# A nanobody against the strands of NapD

A glutamate among leucine and isoleucine side chains marked the site studied here, a stretch of β-strands on the chaperone NapD from Xanthomonadales. Variants of a nanobody were ranked against it, each compared with the current lead, the best design up to that point. All structures and binding outcomes were computer predictions, not measurements.

Target: MSQPGDDELHIASFVIQHRIDAAEGLATAIAASPELELAIPGETRSVVLCESADRYAVMDRIEQLRAVPGVLNVLLVYHHAEPRDALEAEVEARPETNLAGVHP

Starting nanobody: EVQLVESGGGVVQPGGSLRLSCAASGSDFEILLAYWYRQAAGIERELIATIRKSGGTWYVDSVKGRFTISRDNSENTMYLQMNSLRAEDTGLYYCAALALVGGPIDDYWGQGTLVTVSS

Structure prediction before any mutation:
Amino acid sequence: MSQPGDDELHIASFVIQHRIDAAEGLATAIAASPELELAIPGETRSVVLCESADRYAVMDRIEQLRAVPGVLNVLLVYHHAEPRDALEAEVEARPETNLAGVHP
Amino acid sequence: EVQLVESGGGVVQPGGSLRLSCAASGSDFEILLAYWYRQAAGIERELIATIRKSGGTWYVDSVKGRFTISRDNSENTMYLQMNSLRAEDTGLYYCAALALVGGPIDDYWGQGTLVTVSS
């Protein structure tokens, strides 16, 4: 009998560029999110780990962090989904089909 | 670069215990997330446990309550305490780490250590 938690874990890392005065607010927002960890705090550049069984959590947490006052940029620098179906995970990790909306 | 070296595998009876170790070495690195995978013969490898830099953990359901992952950040060493072992736990156990090495963030893998659960 399969369980949702047995199937997949999504691991991502973000580099966040932010103003000096945003560092505490950013740390507070991250501490409030159980899927996130402020892995390396910095004055203007911080590294965040995202770990979740929810495949949409990475996108959702990026949007959440972008909304924190004083955050300038949220860069996805690492993403791994522990694949239940390795082929399907590879397609997801190759974003050629995800270029809809990319413009010159 | 980071090298990961596992140890502690061996032969144990059903119901027994083993403790695996994984030592990380290299220069100018920081481990963000450490994990254990296992692979039985003829099967794709399975992620079984993770541990964050803060100590937060995740386990696959088949090992919850039996296995405990831990890490010693000062020694850059990760552990897997395996209790109540079953024949189905037999396999090659790999440690892995997501690490910042200078600038880049990437995965690093150990060679694996064999665990055999049999009478």
């Amino acid at each position: 009998m399969s369980q949702p938690g047995d199937d997949e874990l999504h691991i991502a890392s973000f580099v966040i560029q932010h103003r000096i005065d945003a560092a505490e607010g950013l740390a507070t927002a991250i501490a409030a999110s159980p899927e996130l960890e402020l892995a390396i705090p910095g004055e203007t550049r911080s590294v965040v780990l995202c770990e979740s069984a929810d495949r949409y959590a990475v996108m959702d947490r990026i949007e959440q962090l972008r909304a924190v006052p004083g955050v300038l940029n949220v860069l996805l620098v690492y993403h791994h989904a522990e694949p239940r179906d390795a082929l399907e995970a590879e397609v997801e990790a190759r974003p050629e089909t995800n270029l809809a909306g990319v413009h010159p | 670069e980071v090298q990961l070296v596992e140890s502690g595998g061996g032969v144990v009876q059903p119901g027994g215990s083993l403790r695996l170790s994984c030592a990380a070495s290299g220069s100018d690195f920081e481990i963000l997330l450490a994990y254990w995978y296992r692979q039985a013969a003829g099967i794709e490898r399975e992620l079984i446990a993770t541990i964050r830099k803060s100590g937060g953990t995740w386990y696959v359901d088949s090992v919850k309550g039996r296995f405990t992952i831990s890490r010693d950040n000062s020694e850059n060493t990760m552990y897997l305490q395996m209790n109540s072992l079953r024949a189905e736990d037999t396999g090659l156990y790999y440690c892995a780490a997501l690490a910042l090495v200078g600038g880049p963030i990437d995965d690093y893998w150990g060679q694996g250590t064999l665990v055999t659960v049999s009478s």

Residues are numbered sequentially along each chain, not by an antibody scheme. Every substitution was made in the binder.

## Trial 1: K53H

In CDR2, K53 hydrogen-bonded to the backbone of target A39 and, through its own backbone, to target E37. Set against the starting design, K53H was far inferior in predicted binding. The complex could not be modelled reliably; histidine may have lacked lysine's reach.

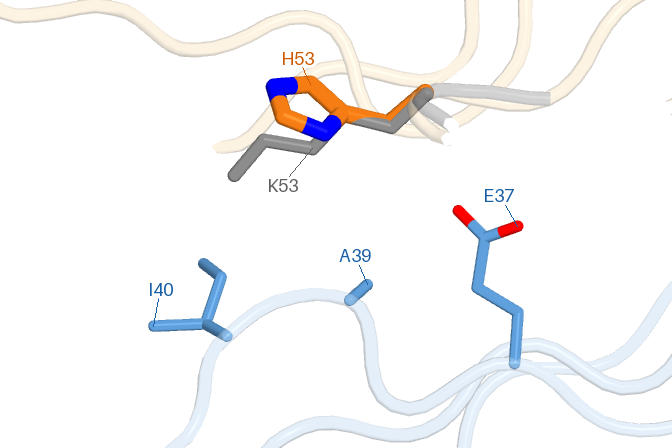
K53H on the earlier pose, with the old side chain gray, the new one orange, and target E37, A39 and I40 blue. In every panel, a dashed line is a polar contact in that particular model; the text follows the consensus of the predictions, so the two can differ.

## Trial 2: D107Y

D107, in CDR3, lay against target Y78 and hydrogen-bonded to it. The prediction for D107Y was much weaker binding. Its pose was uncertain, but a bulky ring probably could not reproduce the short carboxylate's bond.

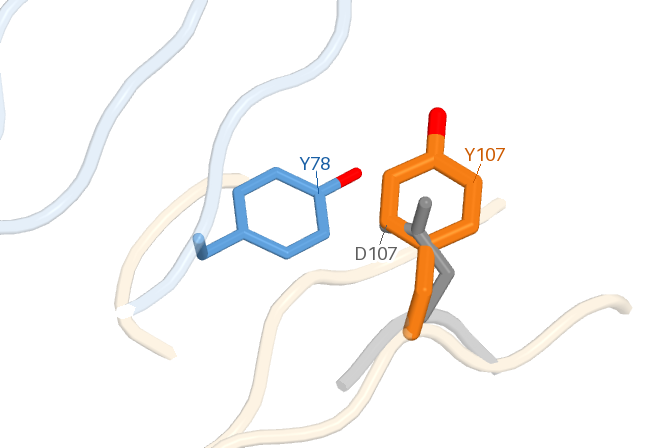
D107Y on the earlier pose, beside target Y78.

## Trial 3: L98Y

L98, also in CDR3, rested on the same target tyrosine. With L98Y, computed affinity worsened. No dependable pose emerged, so crowding by the larger ring was only a possible cause.

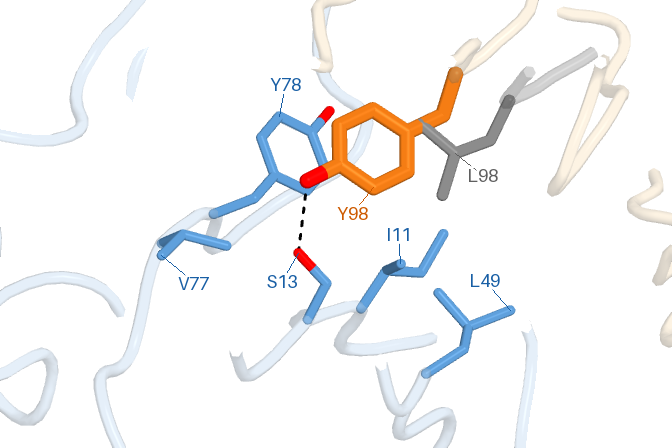
L98Y with target I11, L49 and Y78.

## Trial 4: L98K

L98K replaced that leucine beside target Y78 with a charged side chain. Once lysine was in place, the binder was predicted to hold far more loosely. Its contacts were unresolved, though burying a charge in place of a nonpolar contact would plausibly be costly.

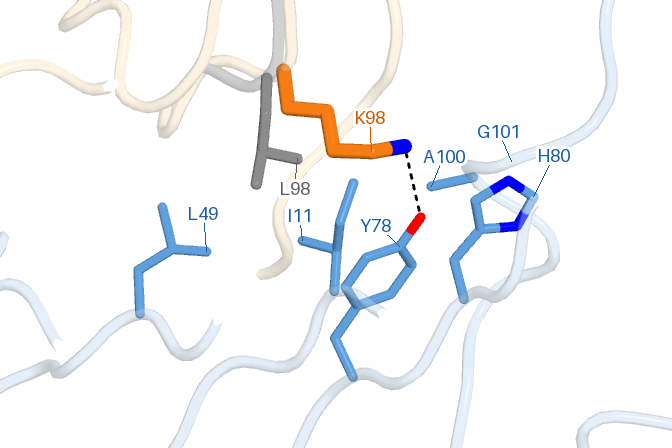
L98K with target I11, Y78 and H80.

## Trial 5: E30I

E30, in CDR1, leaned on target I40. Were the binder to take on E30I, the calculation indicated, binding would improve, and this variant became the current lead. I30 kept the same partner, suggesting that a hydrocarbon suited the target's isoleucine better than a carboxylate, which prefers water.

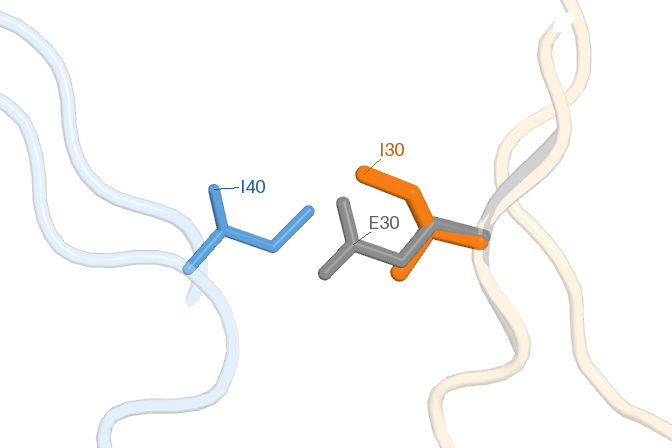
E30I beside target I40, with the old binder laid onto the new pose.

## Trial 6: Y35F

Y35, in CDR1, had touched target I11 at the start, but in the current lead it only grazed target Y78. When Y35F was introduced, predicted binding improved, and the substitution was carried forward with E30I. The pose shifted, and F35 settled against target I11. Losing the hydroxyl probably let the ring sit more comfortably on this nonpolar surface.

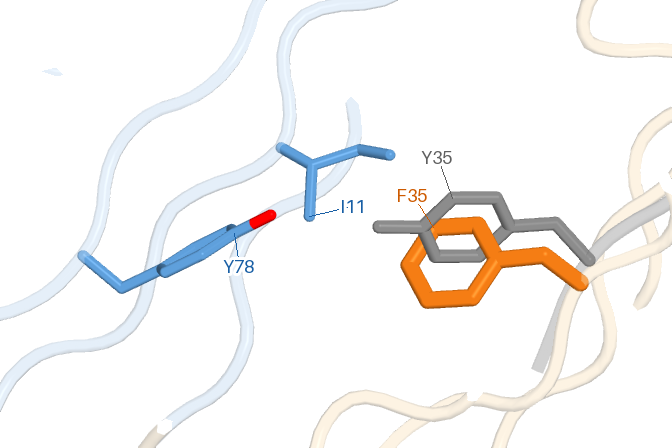
Y35F with target I11 and Y78.

## Trial 7: D107Y

D107Y was tried again, now on E30I+Y35F, where D107 still touched and hydrogen-bonded to target Y78. Compared with the current lead, its modelled binding was far inferior. Again no reliable pose resulted, suggesting that the CDR1 changes had not relieved the need for aspartate.

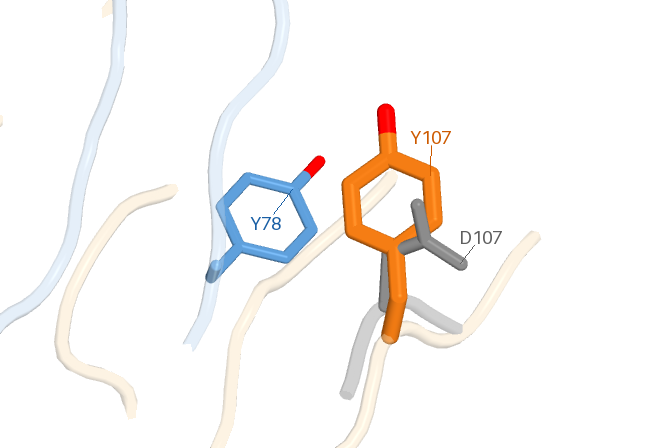
D107Y overlaid on the earlier pose, near target Y78.

## Trial 8: L98I

L98I exchanged the leucine against target Y78 for its isomer. The computed verdict was far worse binding, with no trustworthy structure. Since isoleucine branches nearer the backbone, and tyrosine and lysine had also lost ground, the position seemed to need leucine's shape as well as its hydrophobicity.

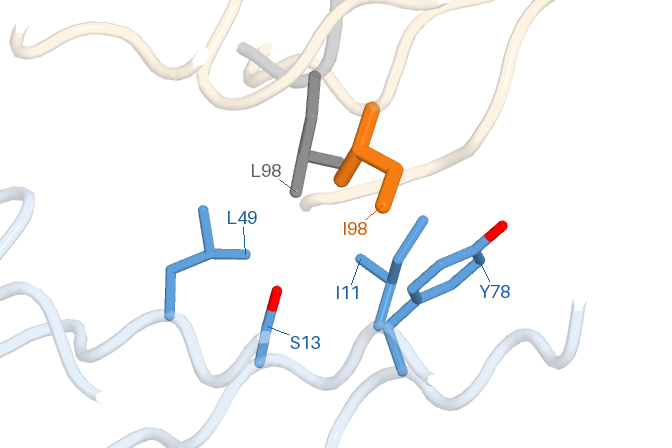
L98I with target I11, L49 and Y78.

## Trial 9: L32F

L32, in CDR1, made nonpolar contact with target I40. With L32F, expected affinity fell steeply. The variant could not be placed with confidence; the rigid ring may have been too large for the space.

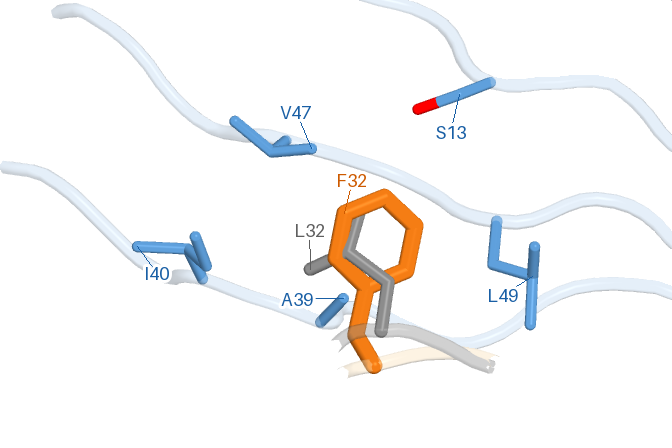
L32F on the earlier pose, with target A39, I40, V47 and L49.

## Trial 10: T50K

T50, in CDR2, hydrogen-bonded to target E51, the glutamate among the hydrophobic residues. Once it carried T50K, the binder was predicted to bind far more loosely.

K50 did form a salt bridge with target E51 and packed against it and target L9, but the pose shifted. Binder L32 gained contact with target L49, while binder R52 lost that contact and gained a salt bridge to target E37. Binder W58 left target L9, and binder D107 lost its hydrogen bond to target Y78. Accommodating the long lysine apparently cost more than the new charge pairs returned.

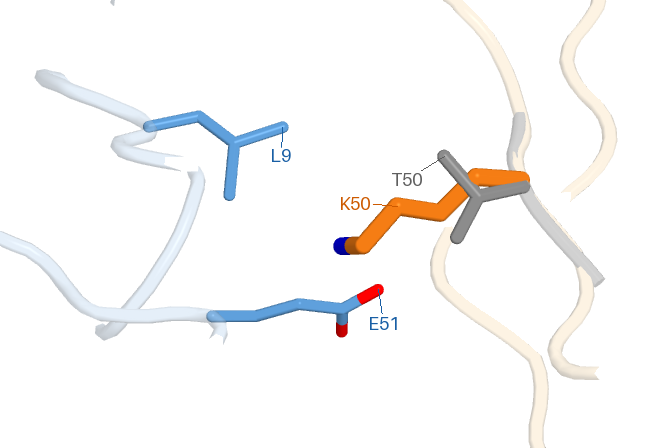
T50K with target L9 and E51, the old binder laid onto the new pose.

## Trial 11: W58V

W58, in CDR2, covered target L9. Taking on W58V would, by prediction, bring a large loss of binding. The new geometry remained uncertain, but valine was probably too small to replace the broad indole surface.

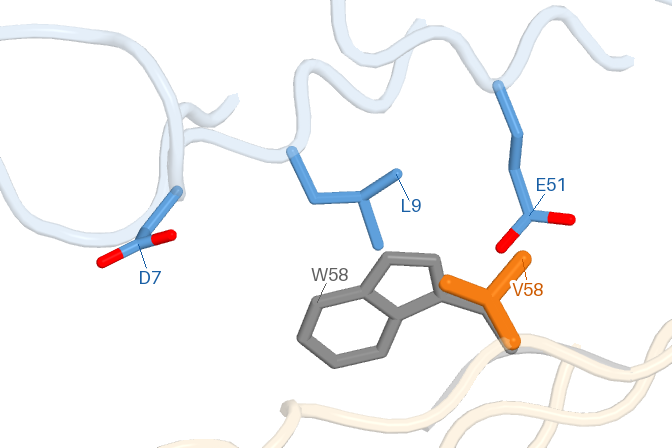
W58V on the earlier pose, with target D7, L9 and E51.

## Trial 12: T50V

T50V kept threonine's size but replaced the hydroxyl facing target E51 with a methyl group. When it entered the current lead, computed binding declined sharply. Although no firm pose was available, so small a change pointed to the hydrogen bond as important.

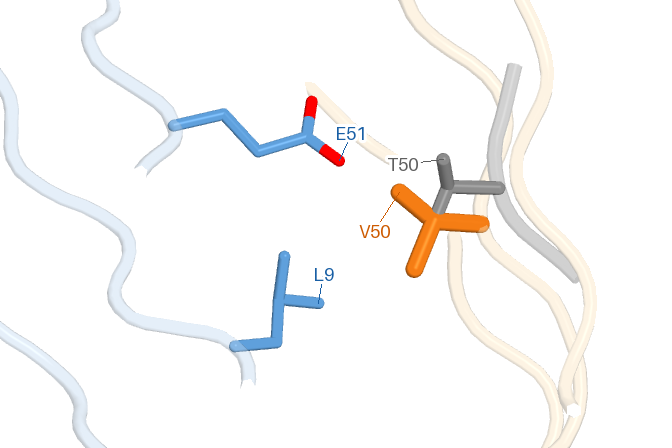
T50V with target L9 and E51.

## Trial 13: T50Y

T50Y changed the same partner of target E51 to a residue whose hydroxyl sits on a ring. Against the current lead, its predicted binding was far poorer. Its placement was unreliable, but a hydroxyl seemed insufficient on so long a side chain.

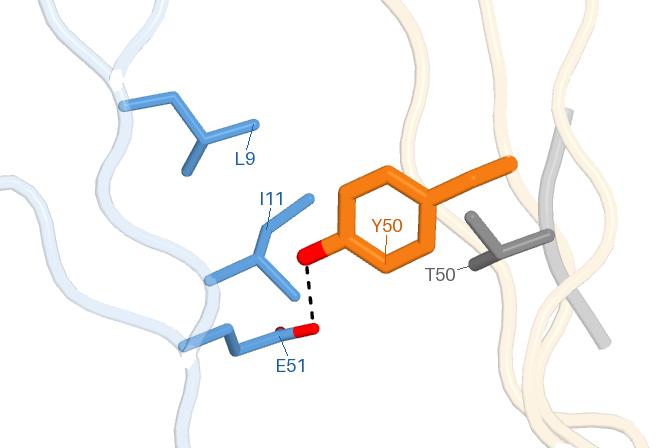
T50Y with target L9, I11 and E51.

## Trial 14: R52N

R52, in CDR2, formed a salt bridge with target E51, hydrogen-bonded to the backbone of target P34 and lay across target E37 and L49. The call on R52N was much worse predicted binding. No credible pose remained; short, neutral asparagine presumably could neither span those partners nor complement the acidic ones.

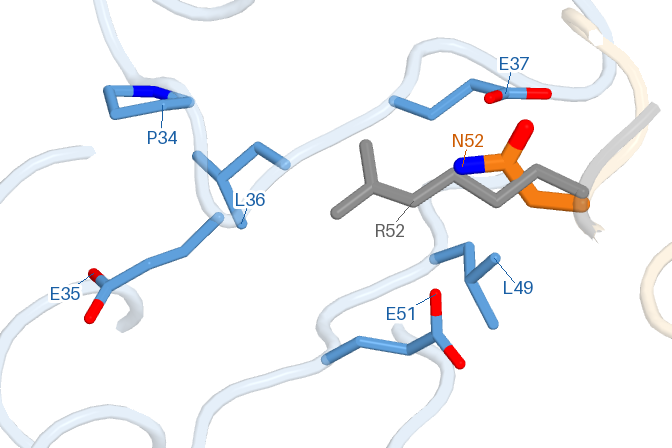
R52N on the earlier pose, with target P34, E37, L49 and E51.

## Trial 15: K53Y

In the current lead, K53 hydrogen-bonded through its backbone to target E37. With K53Y, modelled affinity worsened greatly, and the pose was indeterminate. A backbone bond alone did not explain this, although the histidine result also suggested that rings fitted poorly here.

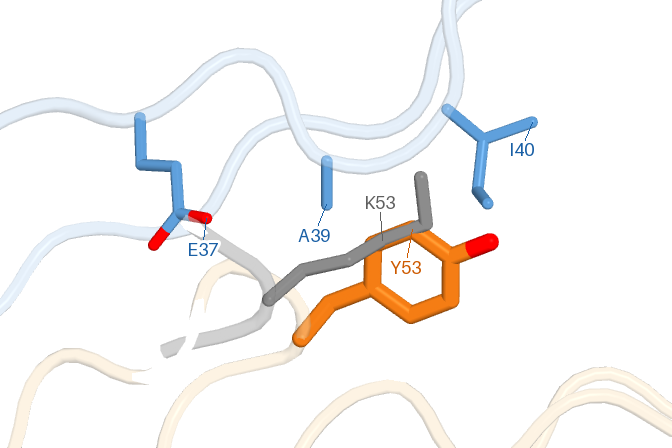
K53Y with target E37, A39 and I40.

## Trial 16: L100E

L100, in CDR3, sat against target I40. Once L100E was made, the binder was predicted to bind more tightly, and the variant became the current lead.

E100 still touched target I40 and added a salt bridge to target R45. Binder G103 gained a backbone hydrogen bond to that arginine, binder I105 met target V77, and binder L32 traded target I40 for A39. Glutamate probably helped by preserving packing with its methylenes while its tip reached a positive charge.

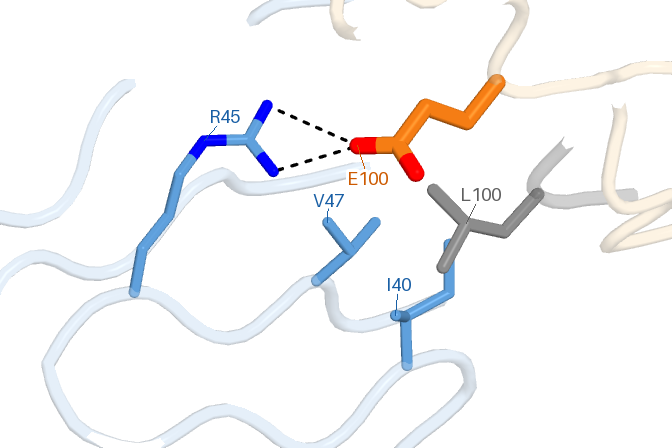
L100E with target I40, R45 and V47.

## Trial 17: T50F

T50 still hydrogen-bonded to target E51 in the new lead. Were it to become phenylalanine, the expected result would be a severe loss of binding. The variant's contacts could not be established, but added bulk and a missing hydroxyl were both consistent with the earlier losses here.

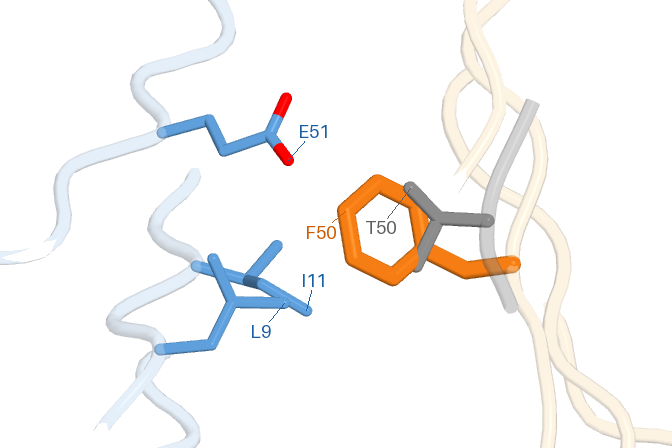
T50F with target L9, I11 and E51.

## Trial 18: I105V

I105, in CDR3, touched target V47 and V77. When I105V was introduced, predicted binding held roughly steady, and the current lead was retained. V105 reached only target V77, suggesting that the other contact contributed little.

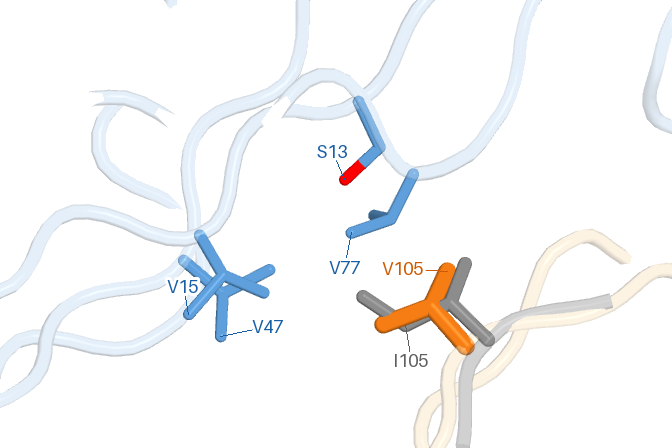
I105V with target S13, V15, V47 and V77.

## Trial 19: I105Q

I105Q put a polar side chain in place of the isoleucine against target V47 and V77. Set against the current lead, it was about equal in computed binding and was not carried forward.

Q105 kept the contact with target V77 and hydrogen-bonded to target S13. Binder L32 returned from target A39 to I40, and binder W58 gained contact with target D7. Binder L33 lost touch with target E51, as did binder R52 with the backbone of target P34. These gains and losses may have cancelled.

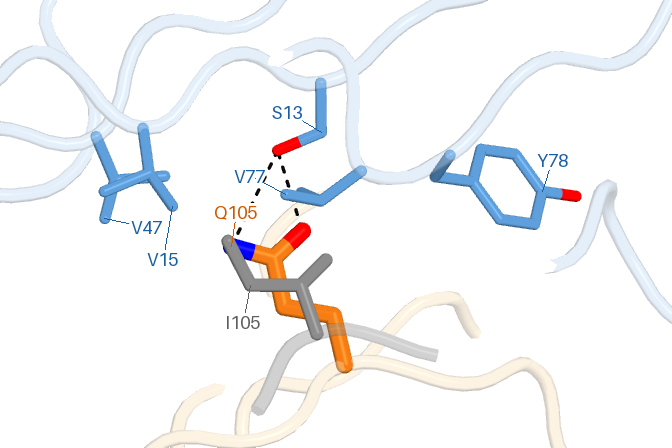
I105Q with target S13, V47 and V77.

## The overall best: E30I+Y35F+L100E

The design carrying E30I+Y35F+L100E ranked far above the start in predicted binding, and its interface was modelled with confidence.

Final nanobody: EVQLVESGGGVVQPGGSLRLSCAASGSDFIILLAFWYRQAAGIERELIATIRKSGGTWYVDSVKGRFTISRDNSENTMYLQMNSLRAEDTGLYYCAALAEVGGPIDDYWGQGTLVTVSS

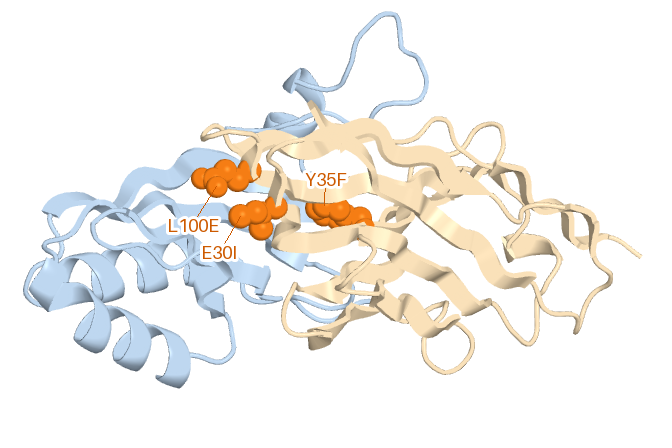
The final complex, with the target pale blue, the binder pale orange and the side chains of E30I+Y35F+L100E as orange spheres.

## What NapD wanted from a binder

The predictions favored nonpolar CDR1 side chains against the hydrophobic strands: isoleucine at binder position 30 on target I40, phenylalanine at 35 on target I11, and leucine rather than phenylalanine at 32.

In CDR2, they favored meeting target E51 with a small hydroxyl-bearing residue, T50, and a long cationic one, R52. Binder K53 was preferred to rings beside target E37 and A39, and binder W58 to valine over target L9.

In CDR3, they favored binder L98 and D107 at target Y78, and E100 within reach of target R45. Binder position 105 tolerated both valine and glutamine.

The changes to avoid, on these predictions, were rings at binder positions 32, 50, 53, 98 and 107, shortening R52 or W58, and even conservative replacement of T50 or L98. An added salt bridge was favored where the surrounding interface largely held, but not where it came with a shifted pose and several lost contacts.